# Reshaping a Helical Binder Against the Smg Homolog

Greasy, aromatic protein surfaces reward snug, oily side chains, but charged groups scattered around them punish a poorly placed partner. That is the problem posed here by the target, the Smg homolog from Betaproteobacteria. All structures and outcomes below were computed; nothing was measured.

Target sequence: MFEVLVYMFENYFESDIHPDHETLSKELFAAGFDQEDINGAFDWYSALESMSEESDAQLGTAGIRIYSEAETKRLSADSLSFMMFLEQAKVLTPAQRELVIDRAMALSQPEVGLEETRWIVLMALWNQDKANDYLFVEDAMFNDNRPTLH

Starting binder sequence: SRKLSREETEEHLNRLQAVIEELRRPGYDPDEKMRAVTALLLHFGQPGLLLDFLTQLADAHAAGFSPEQFRQKQIASIEEAMEEIREAARRN

Co-folded model of the target and the binder:
Amino acid sequence: MFEVLVYMFENYFESDIHPDHETLSKELFAAGFDQEDINGAFDWYSALESMSEESDAQLGTAGIRIYSEAETKRLSADSLSFMMFLEQAKVLTPAQRELVIDRAMALSQPEVGLEETRWIVLMALWNQDKANDYLFVEDAMFNDNRPTLH
Amino acid sequence: SRKLSREETEEHLNRLQAVIEELRRPGYDPDEKMRAVTALLLHFGQPGLLLDFLTQLADAHAAGFSPEQFRQKQIASIEEAMEEIREAARRN
């Protein structure tokens, strides 16, 4: 499943290519992925997009995050340490941190390492930035006499 | 995907130079520098650059590099990439 997500990002999403669901499924199958992994990847990415929209509407909590036993078994110590560092550096918001954890736990693999975690962080930041860049540019270009929101 | 035009190559080099200038800016709040570089890379719409930055940041964090060691390593890496881009542009 994770390999399909990376393939989809590199070959379609990074280049802003948006084939329909049926065309994309056929191309992924022709690339050698099995249908279960393809379907899982579609569900995973659809959930990422939906939660990214909800994350913008919800204020996250900046306090210390306590991880469950399930999360600490699935997420490597290096992955957890990296995510805490990114939040401290304000690269991730608390809402984005929760998004990354949720999407990491939804992978089909028994352990999520640092490689997978950096990819999920990239996908989360990229997805949210696309939505925010449109709103920011429109507001700045068409409402120059209004106060800037922080 | 596509070979960059002369103007696109110059824009790419200017973006990388802006990242170097942010890394070199006086002051050493490393958290603020990481946030600023991330914001610049997202603004440029260059996910490959952001992925490279996150990868190097993860490696530096795992290796226990100080913020200053990471900063210097990043500047050197970006300068190397810029020189490779300039050399490729001269051959075209």
């Amino acid at each position: 499943m994770f390999e399909v997500l990376v393939y989809m990002f590199e070959n379609y999403f990074e280049s802003d290519i948006h084939p329909d669901h049926e065309t994309l499924s056929k191309e992924l199958f022709a690339a050698g992925f099995d249908q279960e992994d393809i379907n899982g990847a579609f569900d995973w990415y659809s959930a990422l997009e939906s939660m990214s929209e909800e994350s913008d509407a919800q204020l996250g909590t900046a306090g210390i995050r306590i991880y469950s036993e399930a999360e600490t078994k699935r997420l490597s110590a290096d992955s957890l340490s990296f995510m805490m560092f990114l939040e401290q550096a304000k690269v991730l918001t608390p809402a984005q941190r929760e998004l990354v954890i949720d999407r990491a736990m939804a992978l089909s693999q028994p352990e999520v390492g640092l490689e997978e975690t950096r990819w999920i962080v990239l996908m989360a930041l990229w997805n949210q930035d696309k939505a925010n860049d449109y709103l920011f540019v429109e507001d700045a270009m068409f409402n120059d006499n209004r106060p800037t929101l922080h | 995907s596509r070979k960059l035009s002369r103007e696109e190559t110059e824009e790419h080099l200017n973006r990388l130079q802006a990242v170097i200038e942010e890394l070199r800016r006086p002051g050493y709040d490393p958290d603020e520098k990481m946030r600023a570089v991330t914001a610049l890379l997202l603004h440029f719409g260059q996910p490959g650059l952001l992925l490279d930055f996150l990868t190097q940041l993860a490696d530096a964090h795992a290796a226990g590099f100080s913020p200053e060691q990471f900063r210097q390593k990043q500047i050197a890496s970006i300068e190397e990439a810029m020189e490779e881009i300039r050399e490729a542009a001269r051959r075209n």

On the target, F9, F82, F85, L86, W119, L122, L125 and W126 form the oily ground. Acidic E14, D129 and D133 and basic R118 and K90 lie among them. The binder, a 92-residue minibinder, met this surface mainly with its second and third helices: L42, P47, L50, L51, L54, L57 and A58 supplied nonpolar contacts, while T55 and H61 added hydrogen bonds to the target's R118 and S81.

Each design below altered the current lead, the best version so far, and replaced it only if predicted to be better.

## Q46E

Q46E was predicted to make the binder bind the target no differently, so the current lead stayed. Q46 sat in the loop before helix 3 and only grazed the target's W126. E46 did the same. With so little contact at stake, the added negative charge probably had little to act on.

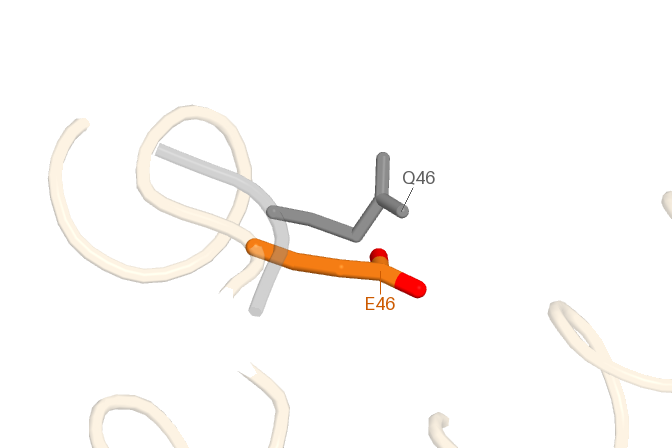
Close-up of Q46E, with the old side chain gray and the new one orange; no target residue (blue) is close enough to be drawn. Only one of the repeated predictions is pictured each time, with dashes for its possible hydrogen bonds; the text follows the consensus of the predictions, so the two can differ.

## L57R and A58I

Under L57R and A58I together, predicted affinity for the target went down sharply, and the lead was kept. On helix 3, L57 had rested against the target's F85 and A58 against F82. The altered pair gave no reliable binding arrangement. Arginine's charge may suit an aromatic, oily patch poorly, but the pairing leaves each change's share unknown.

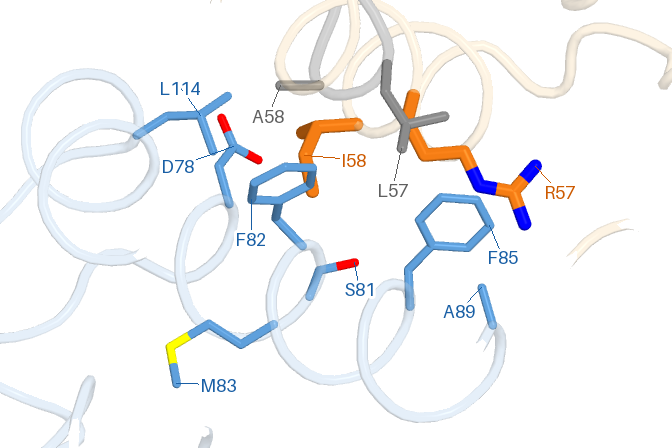
Close-up of L57R and A58I, laid onto the earlier design's pose, near target residues F82, F85 and A89.

## L50K

Relative to the current lead, L50K made the predicted interaction with the target much weaker, and it was not carried forward. L50, on helix 3, had pressed against the target's L122. With lysine there, no dependable pose emerged. The likely reason is that a charged side chain replaced an oily one facing a leucine.

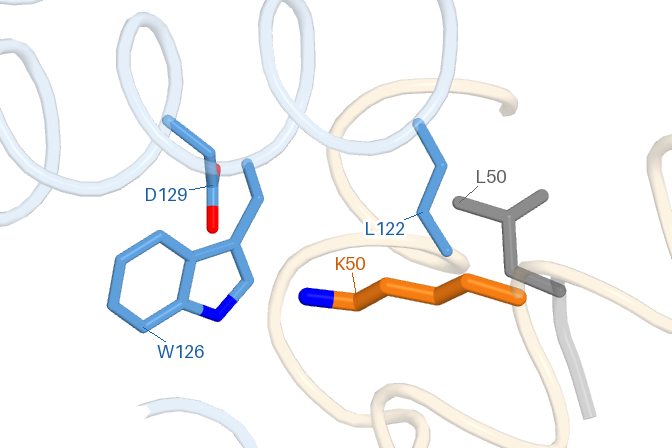
Close-up of L50K beside target residues L122, W126 and D129.

## L51F

The change was L51F, and its predicted effect on the binder's hold was neither tighter nor looser; the lead stayed. L51, on helix 3, had touched the target's W119 and L122. F51 kept both and added R118, while the binder shifted in its modelled pose. Phenylalanine is also nonpolar, which may be why the swap was tolerated, though the extra contact brought no predicted gain.

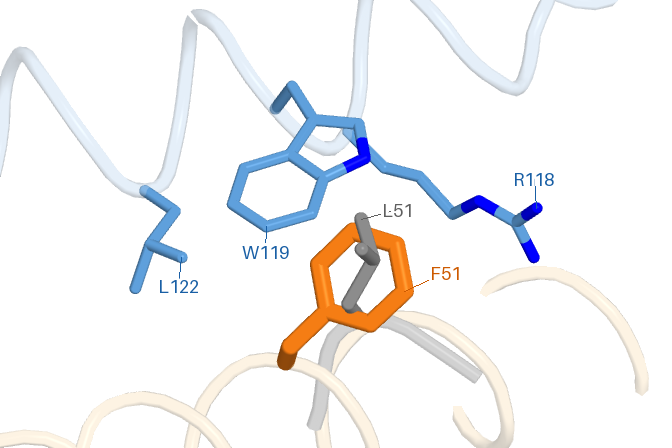
Close-up of L51F beside target residues R118, W119 and L122.

## L42Y and P47I

L42Y with P47I was predicted to make the binder bind the target far worse, so the lead was unchanged. L42, on helix 2, had lain against the target's L125 and D129; P47, on helix 3, had touched F9, E14 and W126. The new pair yielded no trustworthy placement. Tyrosine is larger and more polar than leucine, which may have hurt, but isoleucine at 47 could equally be responsible.

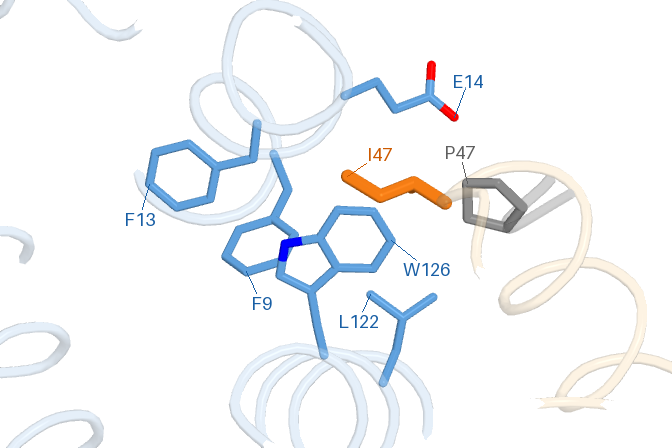
Close-up of P47I beside target residues F9, E14, L122 and W126.

## G45W and L50W

Under G45W and L50W, predicted affinity for the target went down, and the lead remained. G45, in the loop, had only brushed the target's W126, while L50 had packed against L122. Neither tryptophan could be placed with confidence. Both are oily, so bulk is a likelier culprit than polarity, though which one mattered is unresolved.

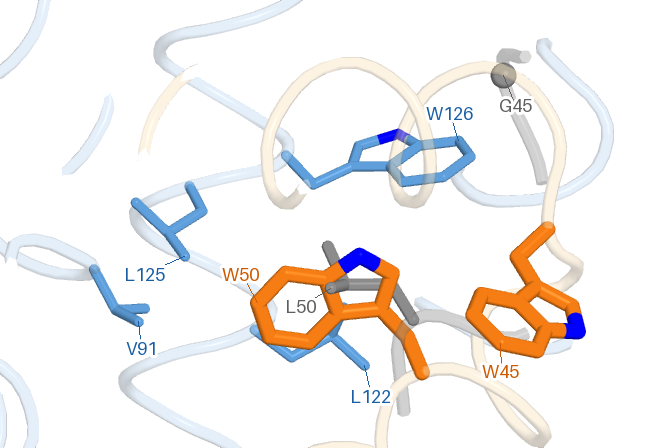
Close-up of G45W and L50W near target residues V91, L122, L125 and W126.

## L42R, L51M, L54V and H61E

Relative to the current lead, the combination of L42R, L51M, L54V and H61E made the predicted interaction much weaker, and none was kept. The originals had covered a broad stretch of the target: L42 on L125 and D129, L51 on W119 and L122, L54 on V121 and L122, and H61 on F85, with a hydrogen bond to S81. No firm pose replaced them. Two new charges at largely oily contacts are a plausible cause, but four changes at once cannot be untangled.

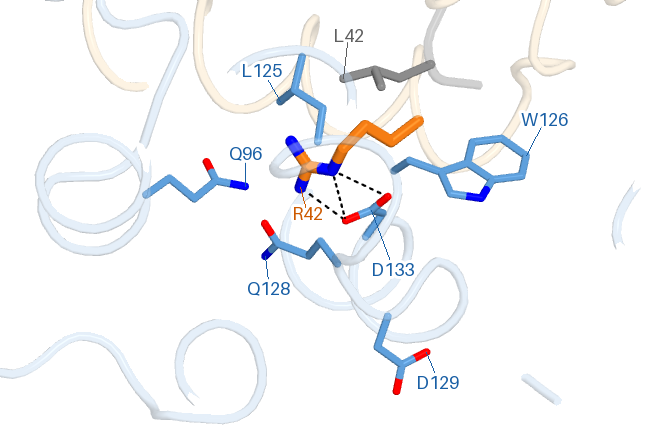
Close-up of L42R near target residues L125, W126, D129 and D133.

## G45Y and P47G

The changes were G45Y and P47G, and their predicted effect on the binder's hold was a looser one; the lead stayed. P47 had supplied contacts to the target's F9, E14 and W126, next to the light touch of G45 on W126. The modelled complex lost its certainty. Glycine has no side chain to fill P47's place, a possible reason, though the tyrosine may have contributed.

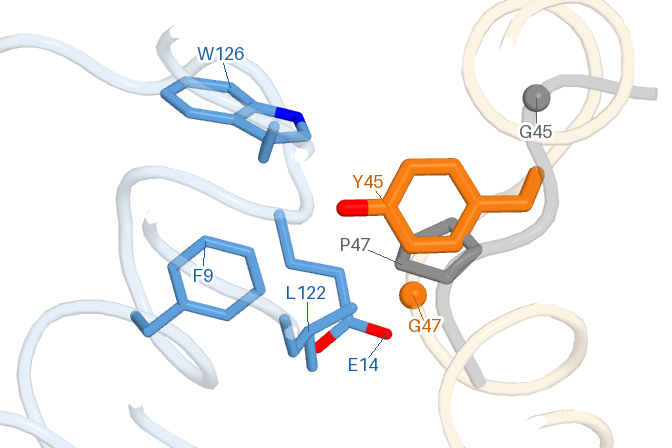
Close-up of G45Y and P47G beside target residues F9, E14, L122 and W126.

## R35W and H61E

R35W with H61E was predicted to make the binder bind the target far worse, so neither was adopted. R35, on helix 2, had lain along the target's K90; H61, on helix 3, had met F85 and hydrogen-bonded to S81. Afterwards the binding arrangement was unclear. A negative charge facing aromatic F85 may have been unwelcome, but the tryptophan's part cannot be separated.

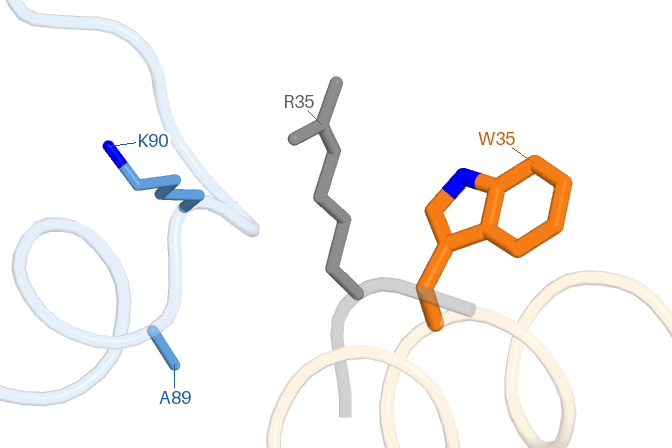
Close-up of R35W, laid onto the earlier design's pose, beside target residues A89 and K90.

## L50D

Under L50D, predicted affinity for the target went down by a large margin, and the lead held. The leucine's contact with the target's L122 gave way to an uncertain pose. Lysine had failed here too, so the trouble is probably charge of either sign against an oily neighbor.

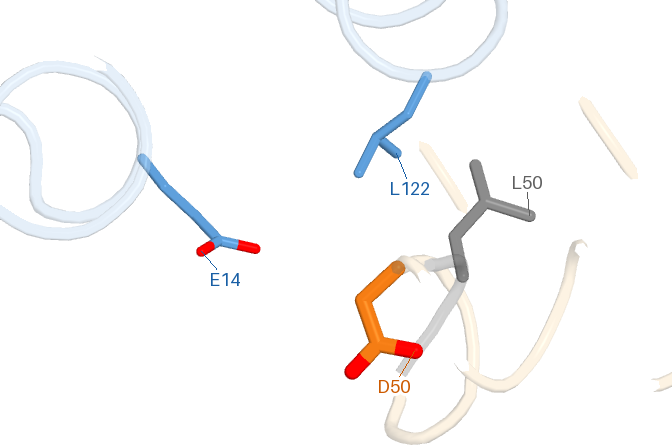
Close-up of L50D beside target residues E14 and L122.

## L42F and L51R

Relative to the current lead, L42F with L51R made the predicted interaction much weaker, and the lead was retained. L42 had touched the target's L125 and D129, and L51 its W119 and L122; neither replacement settled into a reliable position. Since phenylalanine at 51 had been tolerated, arginine's charge there is a reasonable suspect, but L42F was not tested alone.

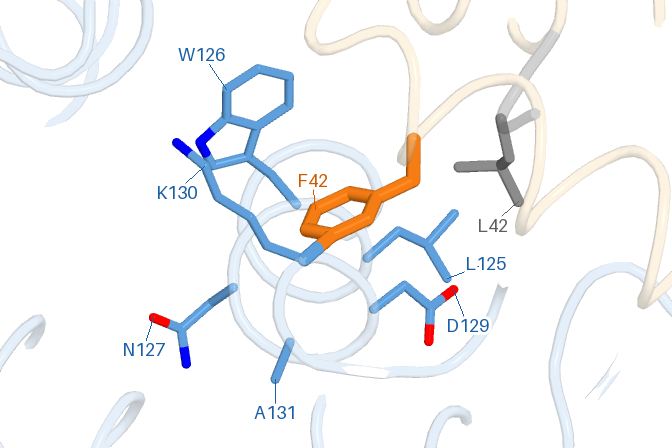
Close-up of L42F near target residues L125, W126 and D129.

## L50E and A58V

The changes were L50E and A58V, and their predicted effect on the binder's hold was much looser; the lead stayed. L50's contact with the target's L122 and A58's with F82 were replaced by no convincing pose. A third charged side chain at 50 fits the earlier inference, although valine's added bulk at 58 may also have counted.

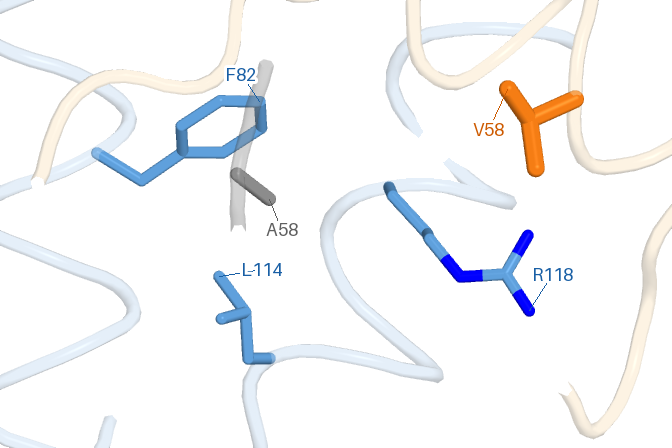
Close-up of A58V, laid onto the earlier design's pose, near target residues F82, L114 and R118.

## D31N and H61S

D31N with H61S was predicted to make the binder bind the target far better, and both changes entered a new current lead. N31, on helix 2, still touched the target's A89, now without a negative charge. S61 kept contact with F85 but lost the hydrogen bond to S81. The binder shifted: M34 gained F85 and V91, and A39 gained F136, while P47 lost W126 and L50 lost L122. The new nonpolar contacts may have helped, but credit cannot be divided between the two changes.

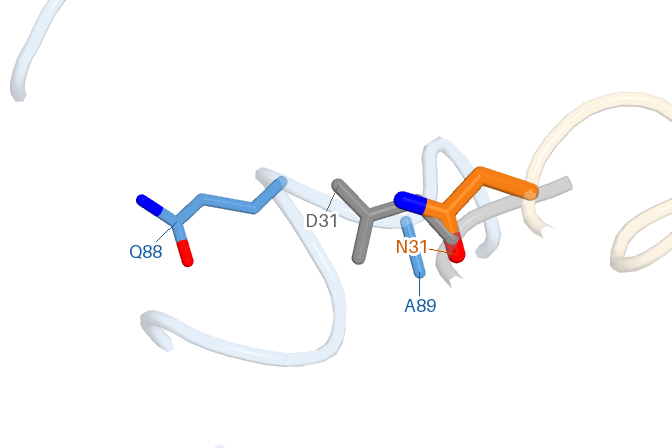
Close-up of D31N beside target residues Q88 and A89.

## L23I

Under L23I, predicted affinity for the target went up, and I23 joined the lead. This helix 1 residue had no steady target contact before or after. Elsewhere, the backbone of S1 gained a hydrogen bond to the target's E14, P47 regained W126, and T55 regained R118. Against that, H43 lost a hydrogen bond to D129, D52 a salt bridge with R118, and L54 its contact with F82. This mixed exchange does not clearly explain the gain.

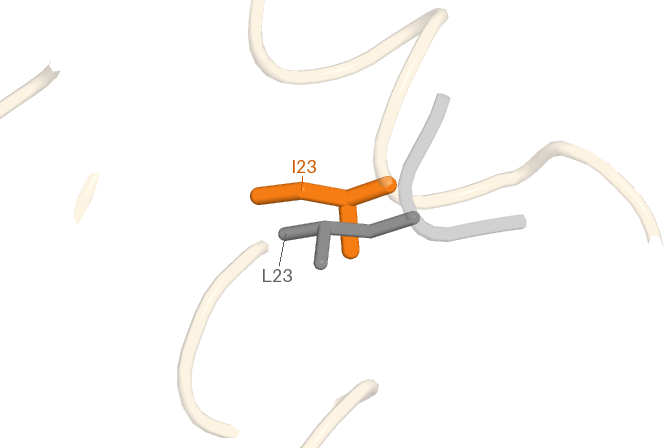
Close-up of L23I on the binder's first helix; no target residue is close enough to be drawn.

## Q17E

Relative to the current lead, Q17E made the predicted interaction weaker, so Q17 was kept. It too sat on helix 1, away from the target. T55 gained a hydrogen bond to the target's R118, but the S1 backbone lost its bond to E14. That loss may have contributed; the contacts do not show how residue 17 caused it.

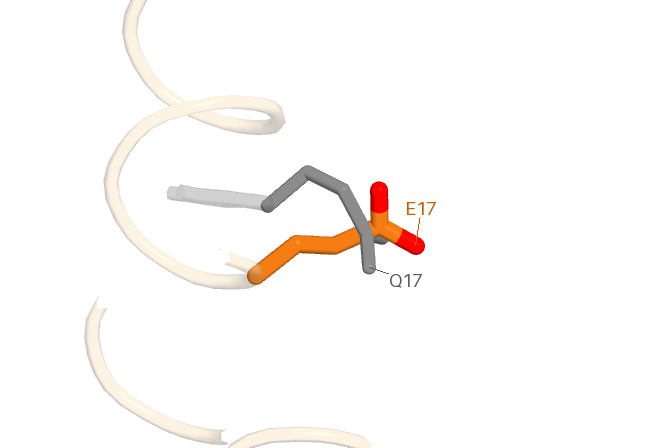
Close-up of Q17E on the binder's first helix; no target residue is close enough to be drawn.

## H12L, T55S, Q69E and I78V

The changes were H12L, T55S, Q69E and I78V, and their predicted effect on the binder's hold was a tighter one; all four entered the lead. Only residue 55, on helix 3, faced the target: S55 kept contact with R118 and added a hydrogen bond to it. Positions 12, on helix 1, and 69 and 78, on helix 4, had no steady target contact. The pose also shifted, and R35 gained V91 and a hydrogen bond to the backbone of A89. These polar links may have helped, but no single change can claim the result.

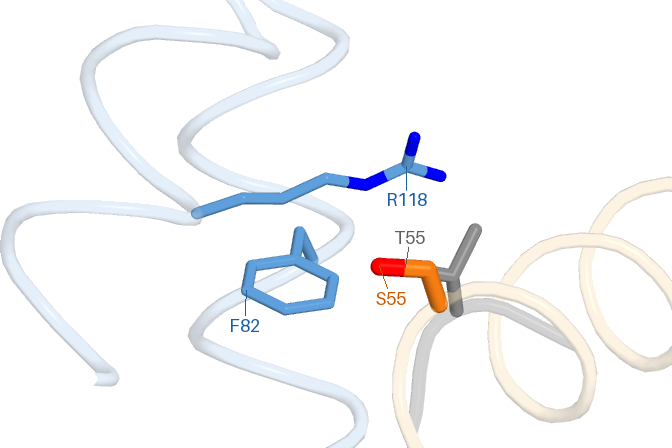
Close-up of T55S beside target residues F82 and R118.

## L42F and P47R

L42F with P47R was predicted to make the binder bind the target far worse, so the lead stood. F42 kept L42's contacts with the target's L125, W126 and D129. R47 formed a salt bridge with E14 and held L122, but gave up F9 and W126. The binder shifted; S1, L50 and L51 lost their contacts with E14, L122 and W119, and R15 came near the like-charged R146. L54 did gain F82. One new salt bridge probably could not repay the lost oily contact.

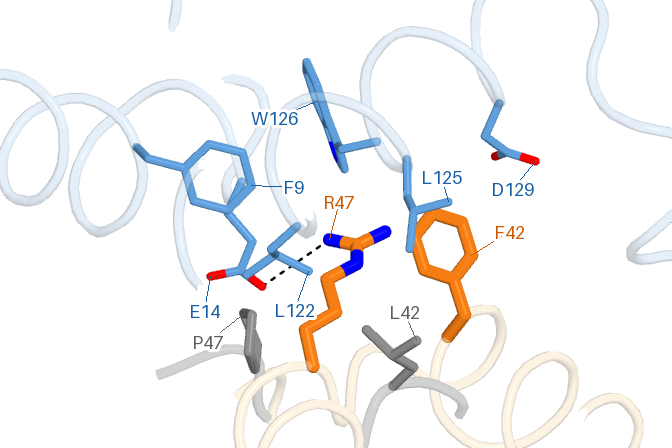
Close-up of L42F and P47R near target residues F9, E14, L122, L125, W126 and D129.

## L42F, L50V, L57H and A58L

Under L42F, L50V, L57H and A58L, predicted affinity for the target went down sharply, and the lead was unchanged. F42 exchanged D129 for L122, while the smaller V50 only skimmed L122. H57 still met F85, and L58 still met F82 and F85. With the pose shifted, L51 lost W119, S55 lost R118, and D59 lost its salt bridge with R118. Weakened contacts around L122 and R118 may explain the drop, but not which change began it.

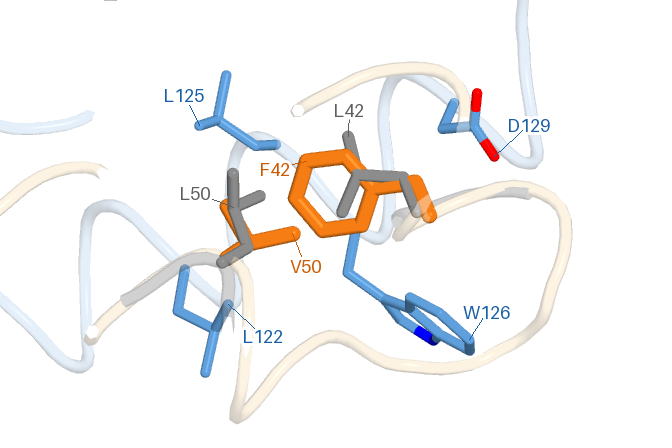
Close-up of L42F and L50V, with the old binder laid onto the new pose, near target residues L122, L125, W126 and D129.

## The final design

The best design overall was the lead carrying D31N, H61S, L23I, H12L, T55S, Q69E and I78V, predicted to bind far better than the start.

Final binder sequence: SRKLSREETEELLNRLQAVIEEIRRPGYDPNEKMRAVTALLLHFGQPGLLLDFLSQLADASAAGFSPEEFRQKQIASVEEAMEEIREAARRN

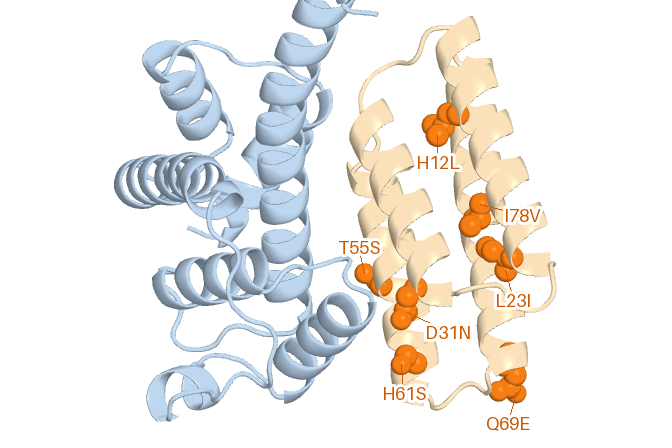
The whole final complex, with the target pale blue, the binder pale orange, and side chains that differ from the start shown as orange spheres.

## What this target wants from a binder

The predictions favor an oily core on helix 3. Leucine at 50 has the clearest support: lysine and aspartate each failed alone, and glutamate, tryptophan and valine failed in combinations. Position 51 wants a nonpolar side chain; leucine and phenylalanine ranked alike. Keeping L42, P47, L57 and A58 is also favored, though their replacements were tried only alongside other changes.

Around that core, modest polar groups appear useful. S55 and D59 engage the target's R118, and R35 reaches the backbone of A89. Asparagine at 31 and serine at 61 are favored as a pair, while glutamate at 61 appeared only in losing combinations.

The main things to avoid are charges facing L122 and, more tentatively, extra bulk at tightly packed positions. Residues away from the interface also deserve care: isoleucine at 23 helped and glutamate at 17 hurt in the predictions, for reasons the contacts leave open.